# A nanobody against a bacterial ribosomal subunit interface protein

The target was a bacterial ribosomal subunit interface protein, or possibly one domain of it. The site lay mostly on its β-strands, where a nonpolar patch was bordered by polar side chains and charged loops. All structures and effects described here came from computation, and none was measured by experiment.

Target sequence: MRWQMMFDRVATTGDIKEKFAKKFAGLETYLGRMKDKIGVGFVTLSRGERWGYKVKTMMRLPGKEIVAEGKSETLLSAMDETYNKVSREIRQYLERIREKRKR

Starting nanobody: QVQLVESGGGLVQPGGSLRLSCVDSRSLSGVQAMNWYRQAPGKERELVAALPSRRYTQYADSVKGRFTISRDNAKNTVYLQMRDLKPEDTAVYYCNLLYNYGYGGDPWGQGTQVTVSS

Predicted starting complex, target first:
Amino acid sequence: MRWQMMFDRVATTGDIKEKFAKKFAGLETYLGRMKDKIGVGFVTLSRGERWGYKVKTMMRLPGKEIVAEGKSETLLSAMDETYNKVSREIRQYLERIREKRKR
Amino acid sequence: QVQLVESGGGLVQPGGSLRLSCVDSRSLSGVQAMNWYRQAPGKERELVAALPSRRYTQYADSVKGRFTISRDNAKNTVYLQMRDLKPEDTAVYYCNLLYNYGYGGDPWGQGTQVTVSS
Repeated sequence: MRWQMMFDRVATTGDIKEKFAKKFAGLETYLGRMKDKIGVGFVTLSRGERWGYKVKTMMRLPGKEIVAEGKSETLLSAMDETYNKVSREIRQYLERIREKRKR
Repeated sequence: QVQLVESGGGLVQPGGSLRLSCVDSRSLSGVQAMNWYRQAPGKERELVAALPSRRYTQYADSVKGRFTISRDNAKNTVYLQMRDLKPEDTAVYYCNLLYNYGYGGDPWGQGTQVTVSS
């Protein structure tokens, strides 16, 4: 799964890219083989308008577009919040697919 | 064999406006994202604007509020509307289309020059 990253008033460092990749690699565990159908994920790492940091992501699953945003005093905590929201949406998506297949 | 063609560049005074166009021989229906990059002399190519979906756009801080990315599906055309241009916007601008299945790679055009000078 590829990620297109945009940095908005945040330093572009290899450390930040690596930490994002390590954190979001956990999504592939939930997705299994479905990760091959996503293609490209999108992420914007930015300073907040008044305080802190914001991490916003978008990805497409078959029949669903997931857009999630986290905001926190640190960039890493904002990543964690965004990851948790994306993970929840992925689990809900997979649950709905599983219920359809039971019928 | 796939060709992206950028156009609409030129010489403009500070505060001026330009609209860049990007045309691909293929339909836009398979495109995951439409991107505009720029490269100034001696600098690395940087992502300026992206349109992955109606609900999600990306803009570099330096152009936020001044540039708008858009698409016209009927014309298979991607636009970058640039307003309030500044000397630091001087660069070669490239469009790039990301396709879902990597068909033929992610093509690049030759770019269009934008020069902002008195």

Residues were numbered sequentially along each chain, without an antibody numbering scheme. Every substitution was made in the nanobody, and each mutant was built from and compared with the current lead, initially the starting design.

## CDR2 and the side chains around target F42

The first mutant was S53->L + D106->S. In CDR2, S53 had hydrogen-bonded to target E65, while D106 in CDR3 had made no steady contact with the target. The predicted outcome was a large loss of binding. No reliable bound arrangement emerged. Leucine could not replace the hydroxyl's bond to a carboxylate, a plausible cost, although the two substitutions could not be judged separately.

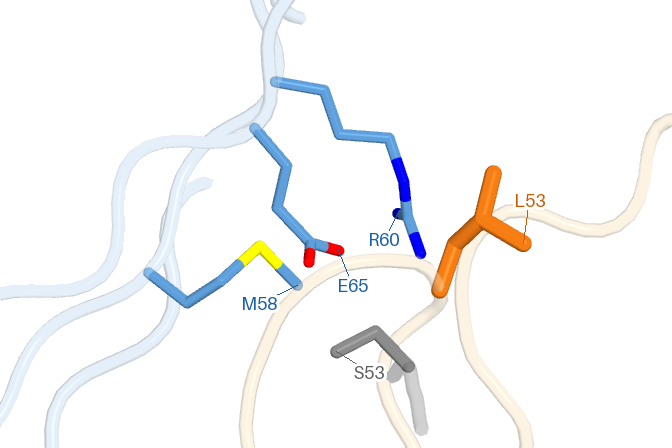
S53->L is overlaid on the earlier pose near target M58, R60 and E65, with the old side chain gray, the new one orange and target residues blue. Throughout, dashed lines are the polar contacts of just the one model drawn; a bond that most other predictions lack is treated as absent in the text.

S53->P changed the same partner of target E65 on its own. Predicted affinity weakened sharply. The complex again could not be modelled with confidence. Like leucine, proline lacked a hydroxyl, and its ring may also have strained the loop.

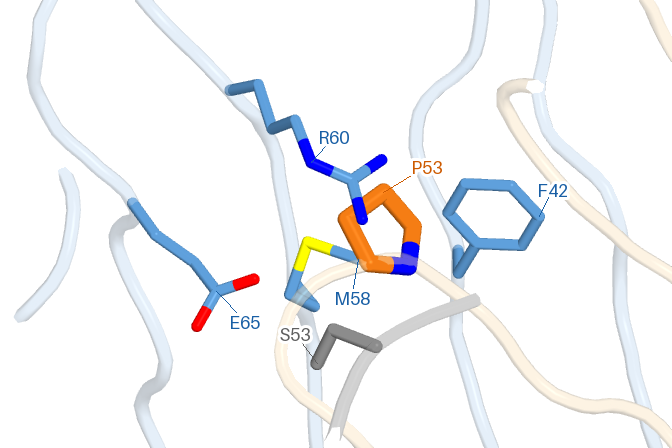
S53->P is overlaid on the earlier pose beside target F42, M58, R60 and E65.

L98->E altered a CDR3 leucine that had rested against target V40 and F42. What this mutant did to computed binding was reduce it greatly. Its placement on the target was uncertain. A carboxylate is costly to strip of water, and these nonpolar neighbours probably offered nothing in return.

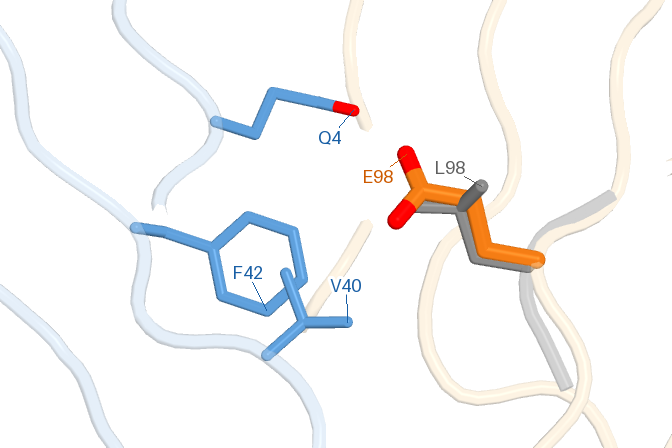
L98->E is overlaid on the earlier pose with target Q4, V40 and F42.

Q32->N + Y56->T involved two loops. In CDR1, Q32 had hydrogen-bonded to the backbone of target I38 and V40, and through its own backbone to target R60. In CDR2, Y56 had lain against target F42, K56, T57 and M58, with hydrogen bonds to T44 and the K56 backbone. The outcome was a steep fall in predicted binding. No dependable pose was found. Both replacements were shorter, so lost reach, lost packing or both could have been responsible.

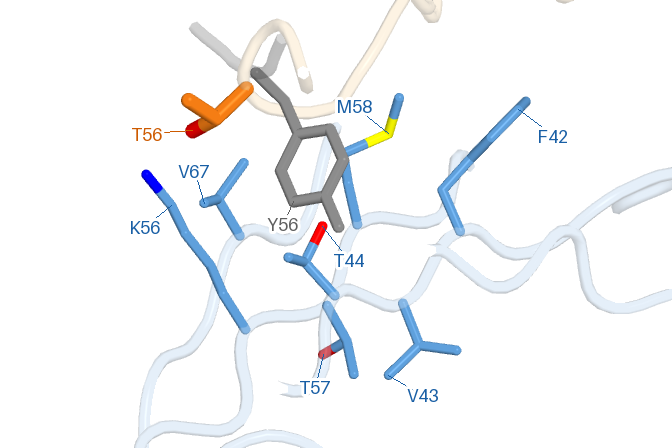
Y56->T is overlaid on the earlier pose among target F42, V43, T44, K56, T57, M58 and V67.

P52->W replaced a CDR2 proline that had touched target F42 and made a backbone hydrogen bond to target R60. Modelled affinity weakened. The mutant had no well-defined binding mode, and the likely difficulty was fitting an indole where a compact ring had sat.

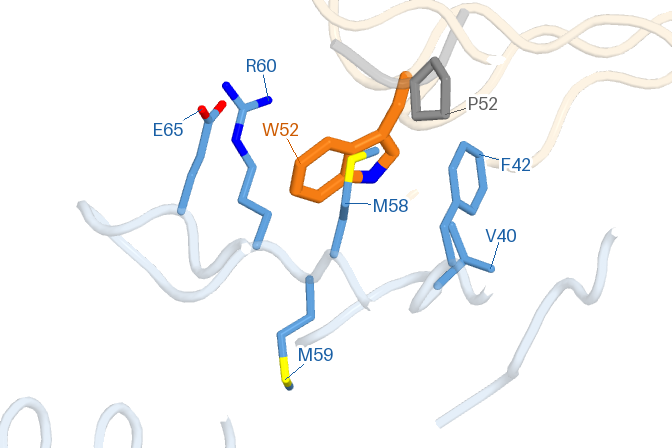
P52->W is shown with target V40, F42, M58, M59, R60 and E65.

In A33->L + D106->S, the CDR1 alanine had sat against target F42, and D106 had lacked a steady partner. Relative to the current lead, the pair reduced predicted binding. Its contacts could not be assigned reliably. Leucine may have crowded F42, but D106->S was never tested alone and could have contributed.

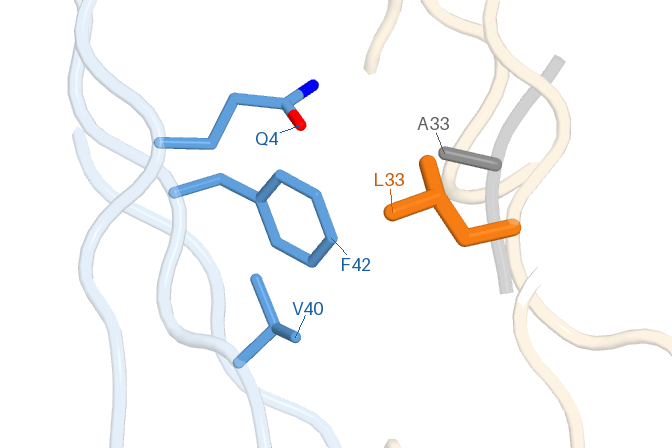
A33->L is shown beside target Q4, V40 and F42.

Y56->R + L98->N exchanged the tyrosine lying across target F42 and K56 to M58, along with the leucine on target V40 and F42. The computed outcome was a large loss of binding. No convincing complex formed in the model. Both substitutions put polar groups against a largely nonpolar patch, and arginine may also have been repelled by target K56. Their shares in the loss were unknown.

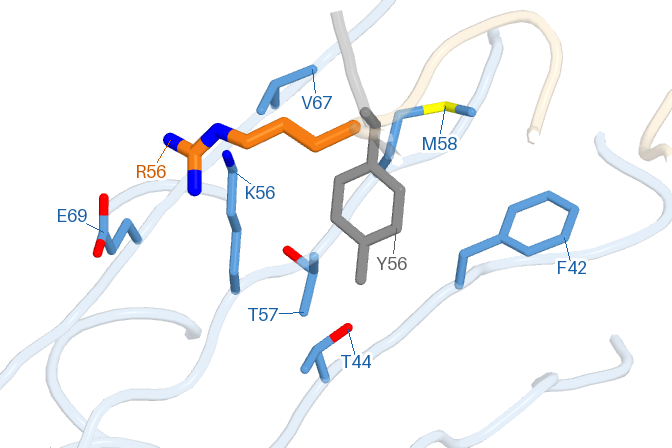
Y56->R is overlaid on the earlier pose with target F42, T44, K56, T57, M58, V67 and E69.

## The strand edge at target V40

L98->Y returned to the leucine that touched target V40 and F42. Predicted affinity stayed about as it was. The tyrosine retained those contacts, leaned on target Q4 and hydrogen-bonded to target R2 and Q4. Elsewhere, nanobody Q32 lost its bond to the V40 backbone and nanobody D61 no longer rested on target D8. The gains and losses may have cancelled, and the starting design remained the current lead.

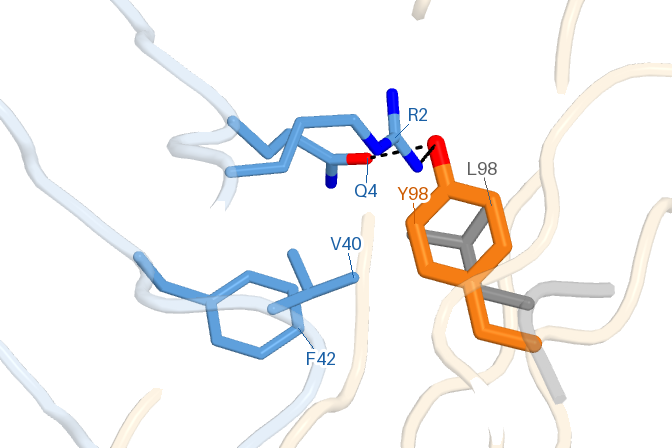
L98->Y is shown with target R2, Q4, V40 and F42.

Q32->Y replaced the glutamine that had bonded to target R60 and the backbone of I38 and V40. What this did to modelled binding was improve it, and the mutant became the current lead. Y32 lay against target G39, V40, F42 and R60 and kept a hydrogen bond to the V40 backbone. In CDR3, Y101 gained a backbone-to-backbone bond with V40, and Y103 settled on G39. The ring probably covered the nonpolar surface better than the amide had, and may have helped seat CDR3 along the strand.

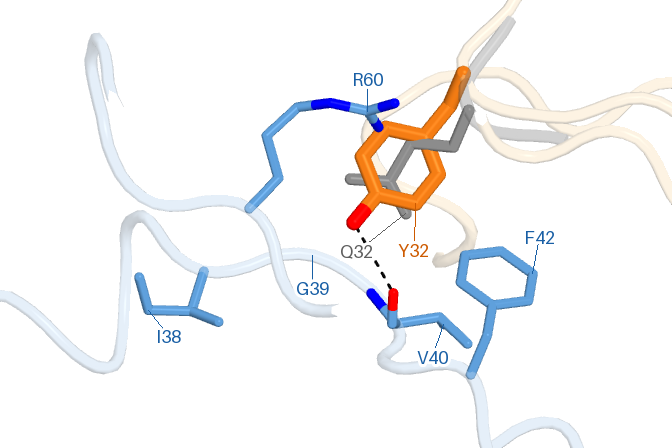
Q32->Y is shown with target I38, G39, V40, F42 and R60.

## The approach to target Q4

A50->Y changed a CDR2 alanine that had only grazed target Q4. The predicted outcome was a severe loss of binding. The mutant could not be placed confidently. Alanine's slight contact had apparently not meant spare room, and the ring may have pushed against the target or neighbouring nanobody side chains.

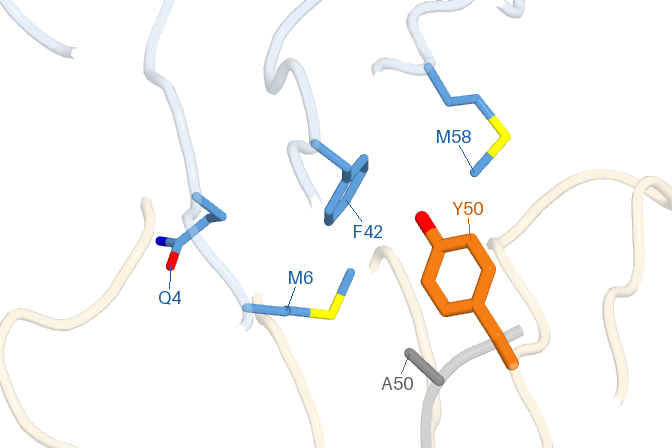
A50->Y is shown near target Q4, M6, F42 and M58.

A50->L + L98->Q altered two residues that, in the current lead, only brushed target Q4. Computed affinity weakened greatly. Again there was no trustworthy pose. Crowding at position 50 would have fitted the tyrosine result, though the polar amide at position 98 could also have been at fault.

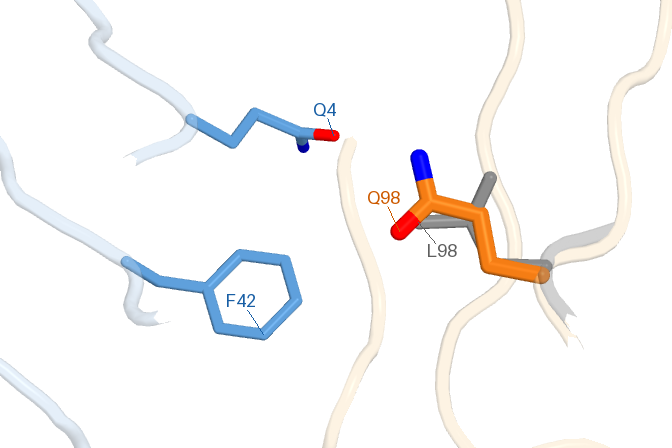
L98->Q is overlaid on the earlier pose beside target Q4 and F42.

## Backbone contacts of CDR2 and CDR3

The next mutant was P52->A + Y101->S. P52 had touched target F42 and M58 and bonded through its backbone to target R60. Y101 had rested on target G39 while its backbone paired with that of target V40. Together the substitutions improved predicted binding, and both were carried forward in the current lead. The backbone bonds and the F42 contact survived, while these positions' contacts with M58 and G39 disappeared. Smaller side chains may have let the loops settle more easily, but the contacts did not explain the gain, and neither substitution could be credited alone.

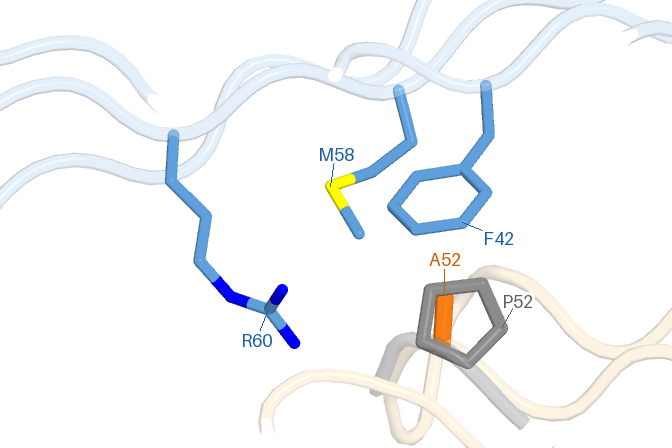
P52->A is shown with target F42, M58 and R60.

S101->F changed the new serine, whose only contact had been the backbone bond with target V40. The outcome was a loss of modelled binding. Phenylalanine kept that bond and restored packing on target G39, so the contacts offered no clear cause. With tyrosine also present in a design that fared less well, a ring here appeared to bring no advantage.

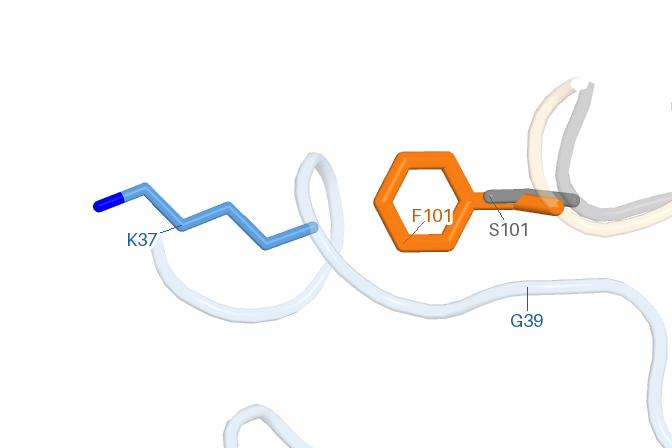
S101->F is shown near target K37 and G39.

S101->F + G102->I combined that substitution with one at the adjacent glycine. S101 had paired with the backbone of target V40, which G102 had lightly touched. Expected affinity weakened sharply. Neither new residue held a steady contact with the target. Since F101 alone had preserved the backbone bond, the added isoleucine probably disturbed the loop, through its branched bulk or the loss of glycine's flexibility.

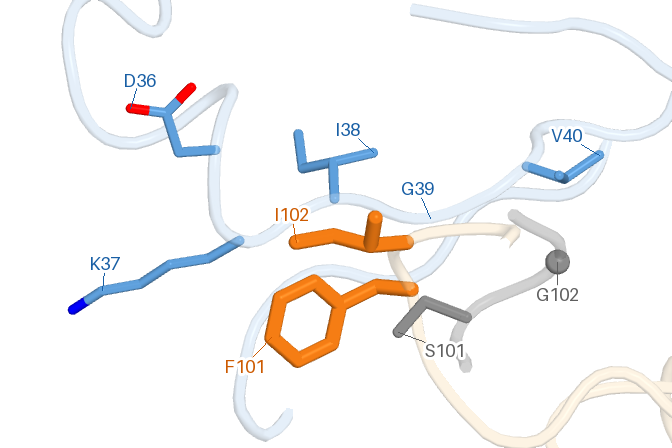
S101->F + G102->I is shown beside target D36, K37, I38, G39 and V40.

## CDR2 across target F42 and M58

Y56->F removed only a hydroxyl. In the current lead, Y56 had lain on target F42, V43, K56, T57 and M58, hydrogen-bonding to T44 and to the backbone of V43 and T44. The change improved predicted binding, and this mutant became the current lead. F56 kept all the packing partners without those hydrogen bonds. The ring thus seemed to be the useful part, and the hydroxyl's bonds may not have repaid the cost of removing it from water.

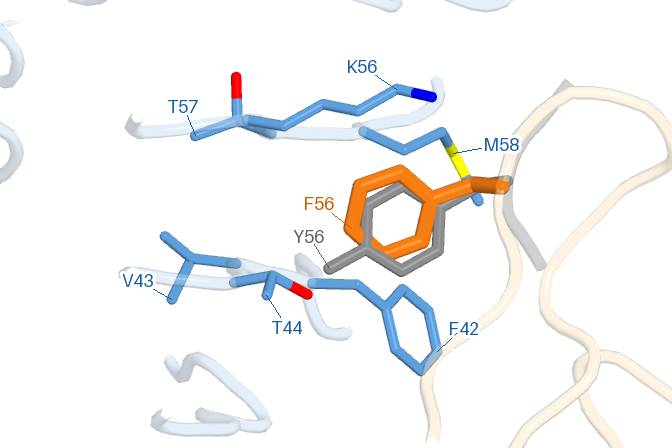
Y56->F is shown among target F42, V43, T44, K56, T57 and M58.

A52->I enlarged the alanine that had touched target F42 and bonded through its backbone to target R60. The computed outcome was a large loss of binding. Isoleucine reached target F42 and M58, but the R60 bond was gone. Nanobody Y32 lost its contacts with target G39 and V40, including the hydrogen bond, while L98 gained contact with target F42 and Y103 with target D36. The extra bulk probably shifted the nanobody on the sheet, in keeping with the tryptophan result.

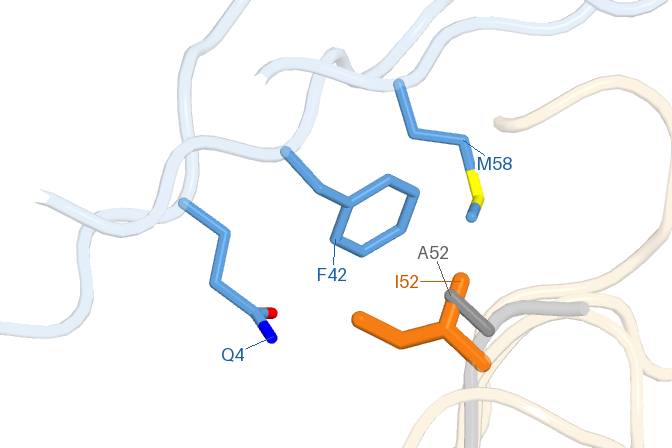
A52->I is shown with target Q4, F42 and M58.

## The whole interface

The best design carried Q32->Y + P52->A + Y56->F + Y101->S. It was predicted to bind far better than the starting nanobody, with a confidently modelled interface.

Final nanobody: QVQLVESGGGLVQPGGSLRLSCVDSRSLSGVYAMNWYRQAPGKERELVAALASRRFTQYADSVKGRFTISRDNAKNTVYLQMRDLKPEDTAVYYCNLLYNSGYGGDPWGQGTQVTVSS

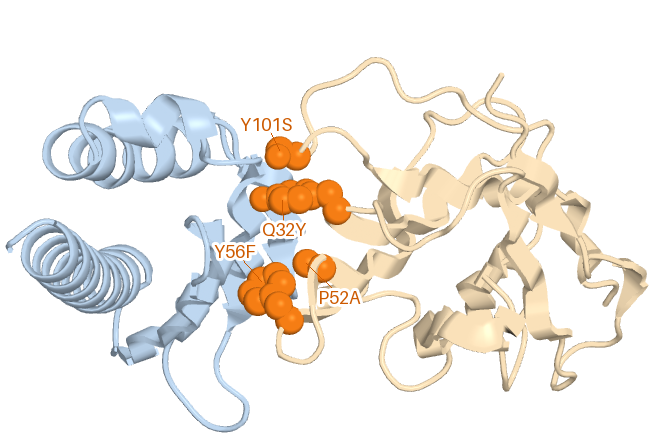
The final complex is shown with the target pale blue, the nanobody pale orange and the side chains that differ from the start as orange spheres.

The predictions favored aromatic cover on either side of target F42. Nanobody position 32 suited tyrosine, spanning target G39, V40, F42 and R60, and position 56 suited phenylalanine, lying across F42, V43 and K56 to M58. Small residues were favored at 50 and 52, and less certainly at 33. In CDR3, serine at 101 and glycine at 102 accommodated backbone pairing with target V40, with Y103 resting nearby. Position 98 accepted leucine or, in the starting background, tyrosine.

Around this core, the predictions favored keeping nanobody S53 as a hydrogen-bond partner for target E65. Other contacts persisted without being tested: nanobody R55 and K64 formed salt bridges with target E65 and D8, respectively, N35 and Q58 bonded to target Q4, and L47 lay on target Q4 and M6. The changes to avoid, by these predictions, were bulk at 50, 52, 101 and 102, proline at 53 and a negative charge at 98. Mutants lacking a ring at 56 also fared badly, though each carried a second substitution.